Side-chain edits to a minibinder against a Streptomyces DSBA oxidoreductase

The binder covers a largely helical surface of the DSBA oxidoreductase from Streptomyces, where exposed phenylalanine and isoleucine side chains lie among acidic residues, bordered by a loop. All structures and binding outcomes here are computed by a predictive model, not measured at the bench.

The target sequence is: MRMSDTSPARTDALVLDVWCELQCPDCRTALDDVRALRARYGDRLELRLRHFPLEKHKHAFAAAQAAEEALEQGKGWAYAEAVLARVEELDRAGEPFLVEVARELGLDAEEFDTALIDGRHILIVDADQAEGKAIGVTGTPTYVIGGERLDGGKSQEGLRARIEEIADRLLAGGDA

The starting minibinder, of 74 residues, is: SLAELIAAFEREFRDLMAADPDMSLSRRQRDASLLFQETFLERARRLGASEEALKEGRRAARRLYRRYGIPTAR

Predicted starting complex, target first:
């Protein structure tokens, strides 16, 4: 289970899993929705970054491990957002860029380099990818909330509104 | 010894790279890192290797990865 880096999860928080990969331009496009959902629901909604590195993106696996290291150091979503915002630099520069983003965020960049060469987070990334495949994830971004899978890999039109509809229903049901 | 662990990793790494020459770069990086973890890091730690010995192993892995076009941060 991936923990959020924004605040401790409430025991009754509704979980939104975001199956994502950090070299994916569609996941960059989704950042506006991620931010809007976080702002709208606060600590009632726990957004979890779930790794789904795509084979076609040569730095995606390294970027997933880097995001896990950033989460361990307390800035997982901030790191993921920073990398996604500059996805073209990741494509061009690869792992040196991942370490540079860590440094820019005030994280321990030497520990990032060590974590990557050691493969420290391989098993976490593998477990996320395996779970994604098991529940039918085939592309990124893919959202899971309230047991519903919402595929954003082909089109993200209306997805935030759909997520909000589900979240509002489930959170209101808890009040009823 | 440290030298023996490094040599073992290098042999197994070369075998891994030869087994599927069409493997994607992302897959190569994943499998190489896992191999390094299993054949060097775990064994070196069980033998009580110093942090300097671990760093030496990492330097050897970086040199080998670069020879095979596998990305590294440094």
């Amino acid at each position: 289970m991936r923990m959020s880096d924004t605040s401790p999860a409430r025991t009754d928080a509704l979980v939104l899993d975001v199956w994502c990969e950090l070299q994916c331009p569609d996941c960059r496009t989704a950042l506006d929705d991620v931010r809007a959902l976080r702002a709208r629901y606060g600590d009632r909604l726990e957004l979890r970054l779930r790794h789904f590195p795509l084979e076609k993106h040569k730095h995606a696996f390294a970027a997933a491990q880097a995001a896990e290291e950033a989460l361990e150091q307390g800035k997982g979503w901030a790191y993921a957002e920073a990398v996604l915002a500059r996805v073209e630099e990741l494509d061009r520069a690869g792992e040196p860029f991942l370490v540079e983003v860590a440094r820019e965020l005030g994280l321990d960049a030497e520990e990032f380099d060590t974590a990557l060469i050691d493969g420290r987070h391989i098993l976490i990334v593998d477990a996320d990818q395996a779970e994604g495949k098991a529940i039918g994830v085939t592309g990124t971004p893919t959202y899971v909330i309230g047991g519903e899978r919402l595929d954003g890999g082909k089109s993200q039109e209306g997805l935030r509104a759909r997520i909000e509809e589900i979240a509002d229903r489930l959170l209101a049901g808890g009040d009823a | 010894s440290l030298a023996e662990l490094i040599a073992a990793f290098e042999r197994e790494f070369r075998d891994l790279m030869a087994a599927d020459p069409d493997m994607s770069l992302s897959r190569r990086q994943r499998d190489a890192s896992l191999l390094f973890q299993e054949t060097f890091l775990e064994r070196a730690r069980r033998l009580g290797a110093s942090e300097e010995a671990l760093k030496e192993g990492r330097r050897a892995a970086r040199r080998l990865y670069r020879r095979y076009g596998i990305p590294t941060a440094r």

Initially, the binder's second helix runs from target Lys58 past Phe61 and Ile122 to Asp118, while its third helix lies against target Asp113, Thr114 and Ile117. Each variant is made from the running best and compared with it, and its edits are kept only if it ranks better.

Arg30Pro with Ala73Trp ranks far worse. In the second helix, binder Arg30 lies against target Phe61 and forms a salt bridge with Asp126, while Ala73 in the binder's tail touches target Glu95. The variant cannot be placed reliably, so its contacts are unknown. Proline removes the charge and may distort the helix, though the tryptophan could also contribute.

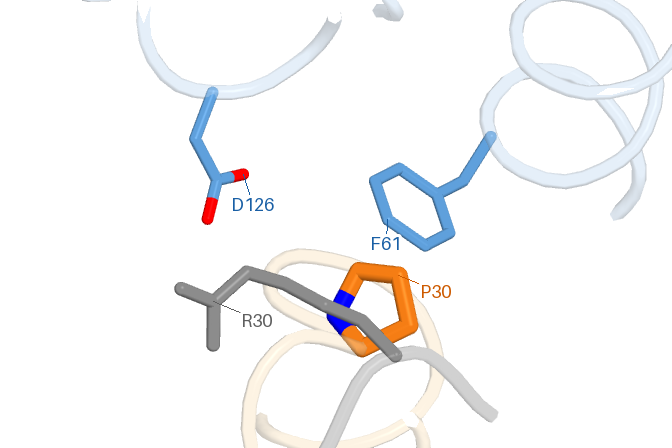
Arg30Pro is laid onto the earlier pose beside target Phe61 and Asp126, with the old side chain gray, the new one orange and target residues blue. Here and below, any dashes link polar atoms that lie close in one sampled model; some don't hold up in repeat predictions, and the text doesn't count them.

Ser26Asn with Tyr65Arg is more likely to bind, by the model, and becomes the running best. Early in the second helix, serine only rests on target Lys58, whereas asparagine also hydrogen-bonds to the target backbone at Leu54, His57 and Phe61. In the third helix, arginine keeps tyrosine's contact with target Ile117, adding a salt bridge to Glu95 and a hydrogen bond to the Leu116 backbone. Either edit could account for the gain.

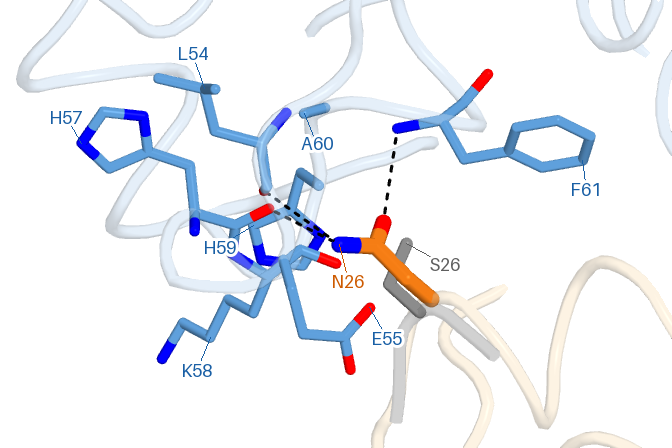
Ser26Asn is shown with target Leu54, Glu55 and His57 through Phe61.

Ser24Asn with Arg74Leu leaves the ranking about the same. In the loop before the second helix, asparagine preserves serine's hydrogen bond to target Glu55. At the binder's end, leucine trades salt bridges with target Glu110 and Asp113 for simple contact with Asp113, suggesting that these terminal charge pairs add little.

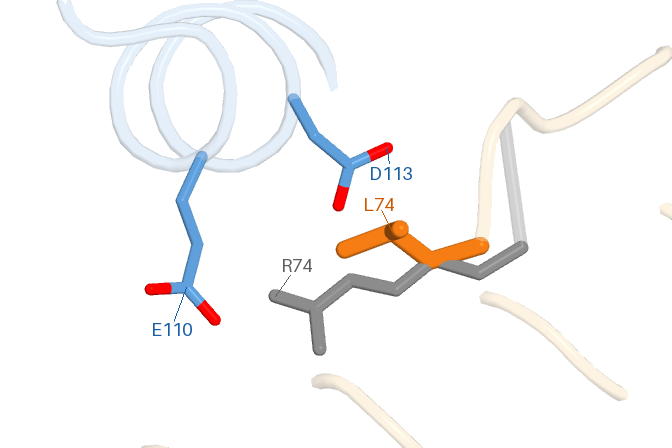
Arg74Leu appears beside target Glu110 and Asp113.

The variant carrying Phe36Gln and Arg58Gln ranks worse. Binder position 36, in the second helix, loses contact with target Ile117, and position 58, in the third, loses its salt bridge to target Asp118. Binder Gln37 also gives up its bonds to the target backbone. Lost nonpolar cover and lost charge pairing are both plausible causes.

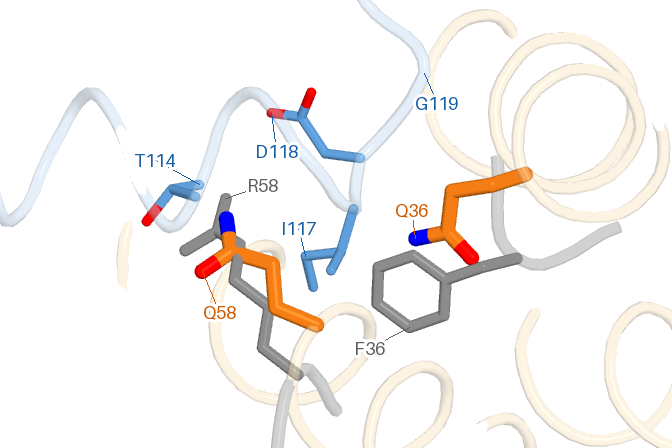
Arg58Gln and Phe36Gln are shown with target Thr114, Ile117, Asp118 and Gly119.

Asn26Ser, Gln29Asn and Leu41Phe, all in the second helix, together make little difference to the ranking. Serine bonds to the backbone of target Glu55 in place of asparagine's partners, binder residue 29 switches its hydrogen bond from target Gln65 to Glu95, and phenylalanine only grazes target Asp118, where leucine rests. Since Asn26 is dispensable here, binder Arg65 may explain more of the earlier gain.

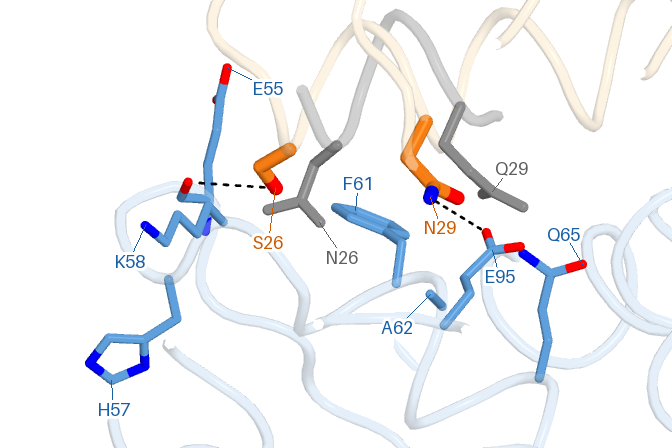
Asn26Ser and Gln29Asn appear with target Glu55, Lys58, Ala62, Gln65 and Glu95.

With Arg65Val and Ile70His, the design is less likely to bind, by the model. Valine forfeits arginine's bonds to target Glu95 and Leu116 and scarcely reaches Ile117. Binder residue 70, in the tail, loses only a marginal contact with target Glu95, so the short, uncharged valine is the likelier cause.

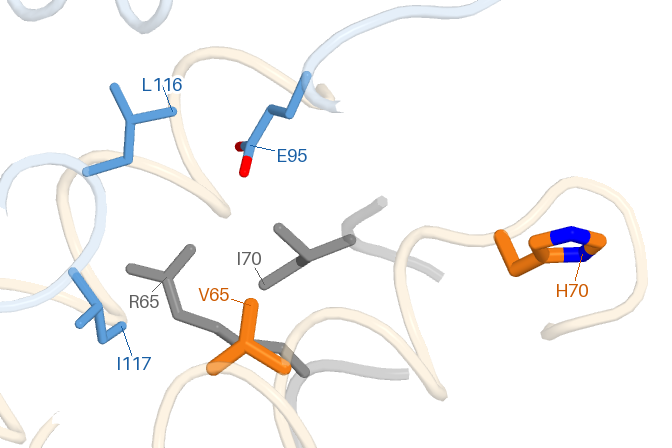
Arg65Val and Ile70His are drawn with target Glu95, Leu116 and Ile117.

Arg30Asn with Leu34Ile ranks worse. Both binder positions still touch target Ile122, and asparagine still meets Phe61, but the salt bridge to target Asp126 becomes a hydrogen bond. A neutral amide is probably a poorer partner for that carboxylate, although several bonds to the target backbone also disappear elsewhere.

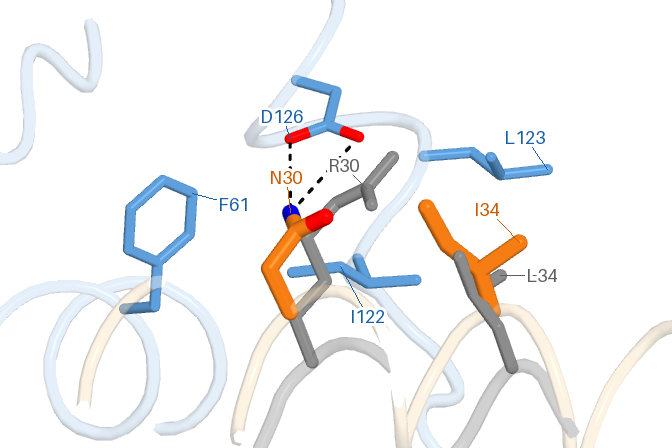
Arg30Asn and Leu34Ile are shown with target Phe61, Ile122, Leu123 and Asp126.

Pairing Ser24His with Gln29Asn makes binding far less likely, by the model. Binder residue 24 loses target Glu55, residue 29 loses target Ala62 and Gln65, and the binder shifts on the surface. Gln29Asn is tolerated in an earlier variant, which points to the histidine or to this combination.

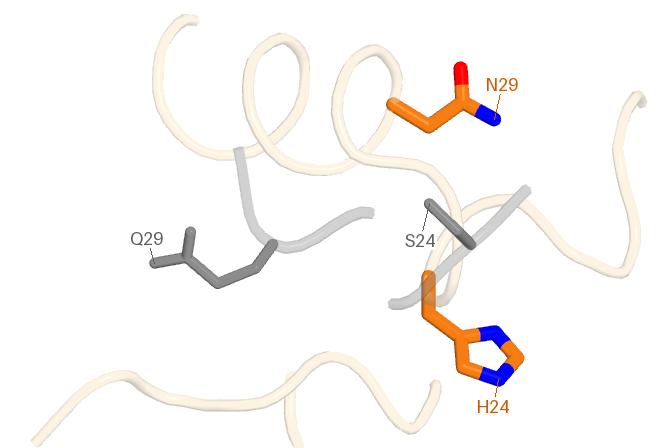
Gln29Asn and Ser24His are shown with the old binder laid onto the new pose and no target residue drawn.

Ser24Ile, Asn26Phe and Arg45Asn give a variant roughly level with the running best. Isoleucine touches target Glu55 without serine's hydrogen bond, and phenylalanine replaces asparagine's backbone bonds with broad contact between target Pro53 and Phe61. Binder residue 45, late in the second helix, loses only a faint contact with target Asp118. Packing may therefore substitute for hydrogen bonding along this target loop.

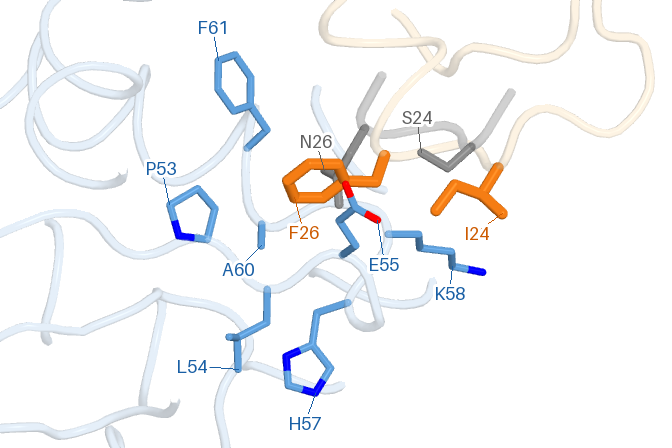
Asn26Phe and Ser24Ile appear with target Pro53, Leu54, Glu55, Lys58 and Phe61.

After Ser24Pro, Phe36Trp and Arg45Lys, the ranking is essentially unchanged. Proline drops the bond to target Glu55, and lysine finds no lasting partner. Tryptophan keeps an aromatic ring on target Ile117 and adds a hydrogen bond to Asp118. Binder Arg65 loses its bonds to target Glu95 and Leu116 but gains one to the Ile117 backbone, so its exact partners seem able to vary.

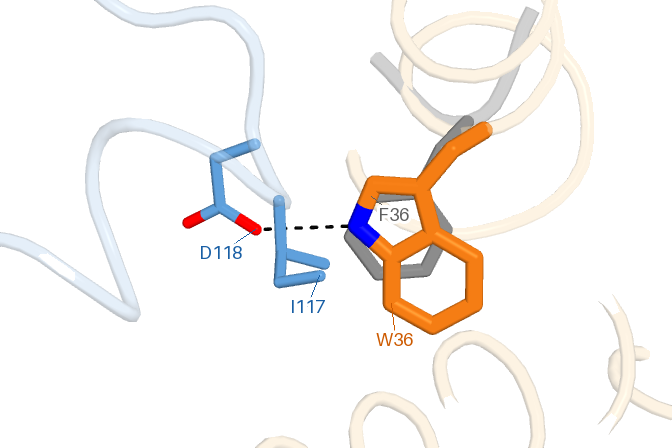
Phe36Trp is drawn beside target Ile117 and Asp118.

Asp31Leu with Gln37Arg ranks better, and both second-helix edits are carried forward. Glutamine bonds to the target backbone at Asp118 and Gly119, whereas the longer arginine reaches the backbone of Arg120 and lies against Leu123. Binder residue 31 has no stable contact in either form. Both edits make the binder more positive, which may suit this acidic surface, so neither can take sole credit.

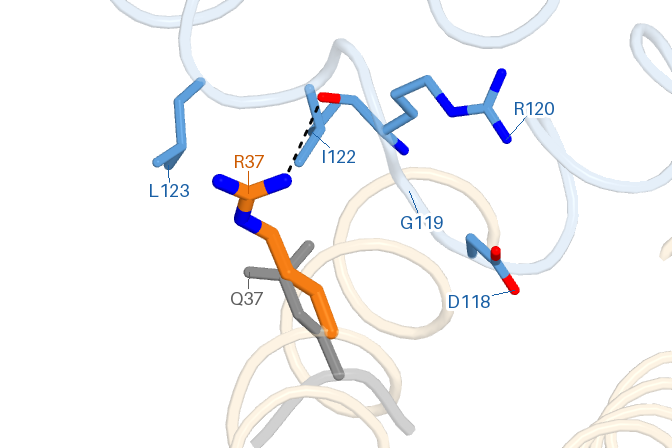
Gln37Arg is shown with target Asp118, Gly119, Arg120, Ile122 and Leu123.

Asn26Glu with Arg27Ala is less likely to bind, by the model. Glutamate still touches target Phe61 but loses asparagine's backbone bonds and brings a negative charge near target Glu55. Alanine removes the neighbouring binder arginine's contact with that same acid. Charge repulsion would explain why this variant suffers while those with serine or phenylalanine at position 26 can hold level.

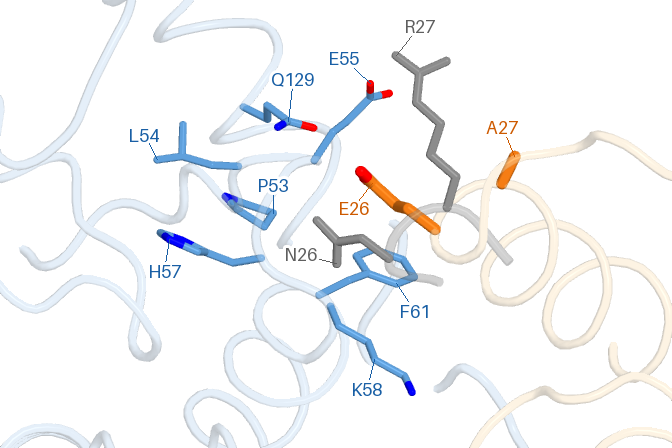
Asn26Glu and Arg27Ala appear with target Leu54, Glu55, His57, Lys58 and Phe61.

Combining Asn26Ser with Arg65Gln gives a far worse ranking. Serine touches target Glu55 and Lys58 without asparagine's backbone bonds, and glutamine loses the links to target Glu95 and Leu116, hardly meeting Ile117. Given the earlier tolerance of serine, losing the arginine probably matters more, though the two losses may compound.

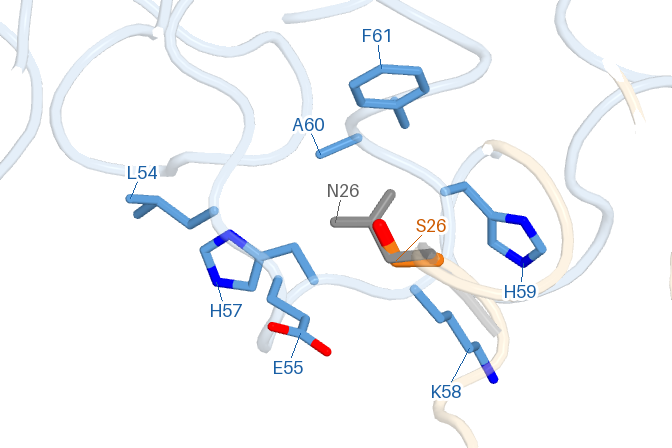
Asn26Ser is drawn with target Leu54, Glu55 and His57 through Phe61.

Ser24Gly with Arg65Leu ranks worse. Glycine gives up the hydrogen bond to target Glu55, a loss that other variants tolerate. Leucine cannot make arginine's polar bonds to target Glu95 and Leu116 and only brushes Ile117, suggesting that a hydrophobic side chain is insufficient here.

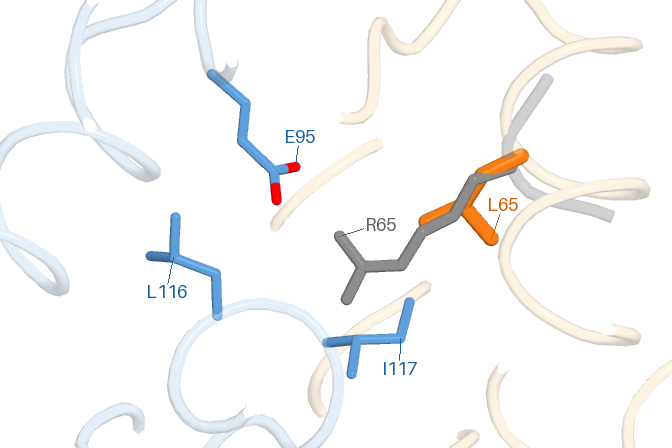
Arg65Leu is shown with target Glu95, Leu116 and Ile117.

Leu16Gln, Glu52Ala and Thr72Val make the design more likely to bind, by the model, and all enter the running best. Binder positions 16 and 52, in the first and third helices, have no consistent target contact before or after. In the tail, threonine skims target Glu95, Pro96 and Ile117, and valine only the latter two. The contacts do not explain this gain.

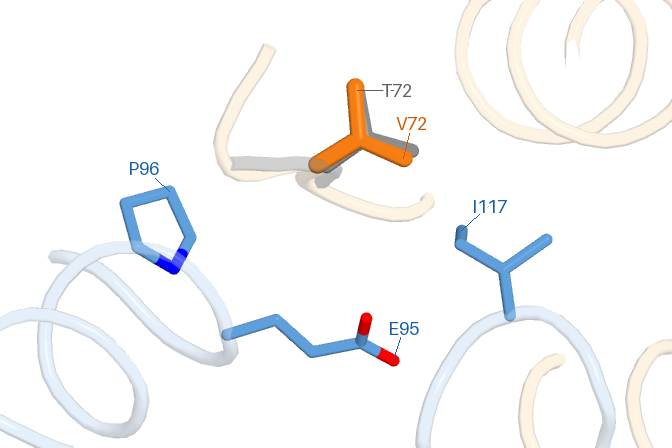
Thr72Val appears with target Glu95, Pro96 and Ile117.

The variant with Arg30Ser, Leu41Gln and Val72Ile ranks far worse. Serine loses the salt bridge to target Asp126 and most of the contact with Phe61 and Ile122. Glutamine adds a hydrogen bond to target Asp118, and binder residue 72 stays peripheral, so removing the long, charged arginine is the most plausible cause.

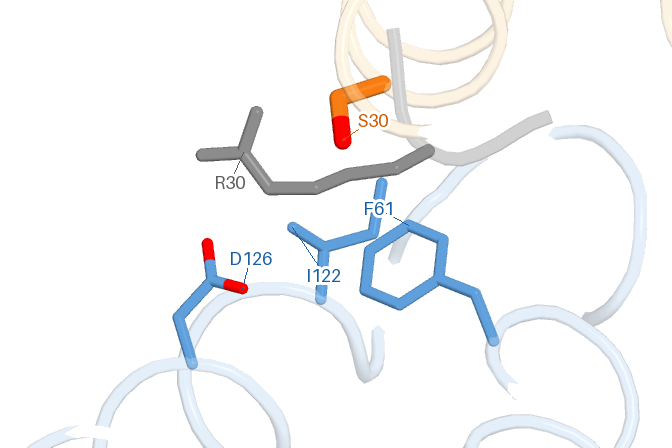
Arg30Ser is drawn with target Phe61, Ile122 and Asp126.

Arg30Asn with Phe36Trp is far less likely to bind, by the model. Asparagine stays against target Phe61 and Ile122 but has no bond to Asp126, while tryptophan bonds to target Asp118 and leaves Ile117. Tryptophan is tolerated earlier, which again implicates the loss of binder Arg30, perhaps worsened by the missing Ile117 contact.

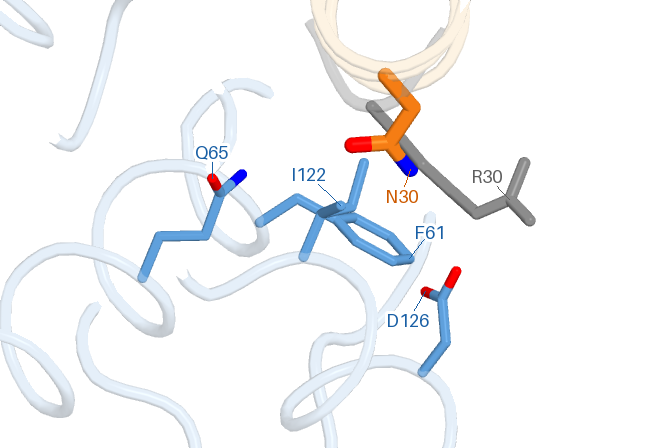
Arg30Asn is shown with target Phe61, Gln65, Ile122 and Asp126.

The best design overall carries Leu16Gln, Ser26Asn, Asp31Leu, Gln37Arg, Glu52Ala, Tyr65Arg and Thr72Val. It ranks far better than the start, and its interface is predicted with confidence.

Its sequence is: SLAELIAAFEREFRDQMAADPDMSLNRRQRLASLLFRETFLERARRLGASEAALKEGRRAARRLRRRYGIPVAR

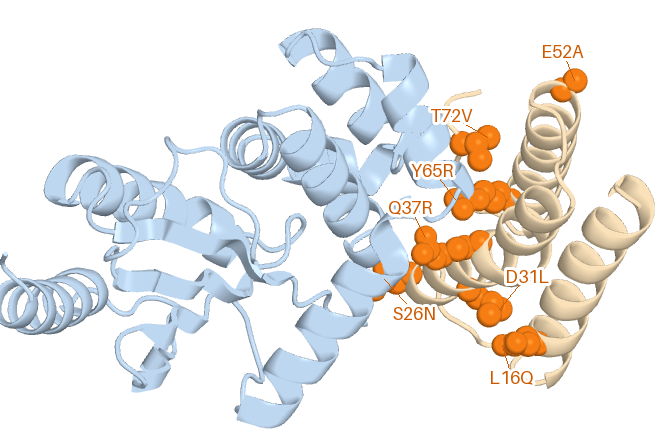
The whole final complex shows the target in pale blue, the binder in pale orange and side chains that differ from the start as orange spheres.

The predictions favor long, positive side chains that cover this target's nonpolar residues while reaching the acids beside them. Binder Arg30 spans target Phe61, Ile122 and Asp126, and binder Arg65 spans target Ile117, the adjacent backbone and Glu95. Every variant replacing either arginine ranks worse, although no edit is tested alone. More tentatively, the predictions favor binder Arg37 against the target's Arg120 backbone and Leu123, and binder Arg58 with an aromatic residue at 36 around target Ile117 and Asp118.

At binder position 26, they favor a neutral side chain that fits the target loop, such as asparagine or phenylalanine, with binder Gln29 nearby reaching target Gln65 and Glu95. Binder positions 45 and 74 appear permissive, and 24 accepts several substitutions. The predictions argue against an acid near target Glu55, against pairing histidine at 24 with asparagine at 29, and above all against shorter, uncharged side chains at binder positions 30 and 65.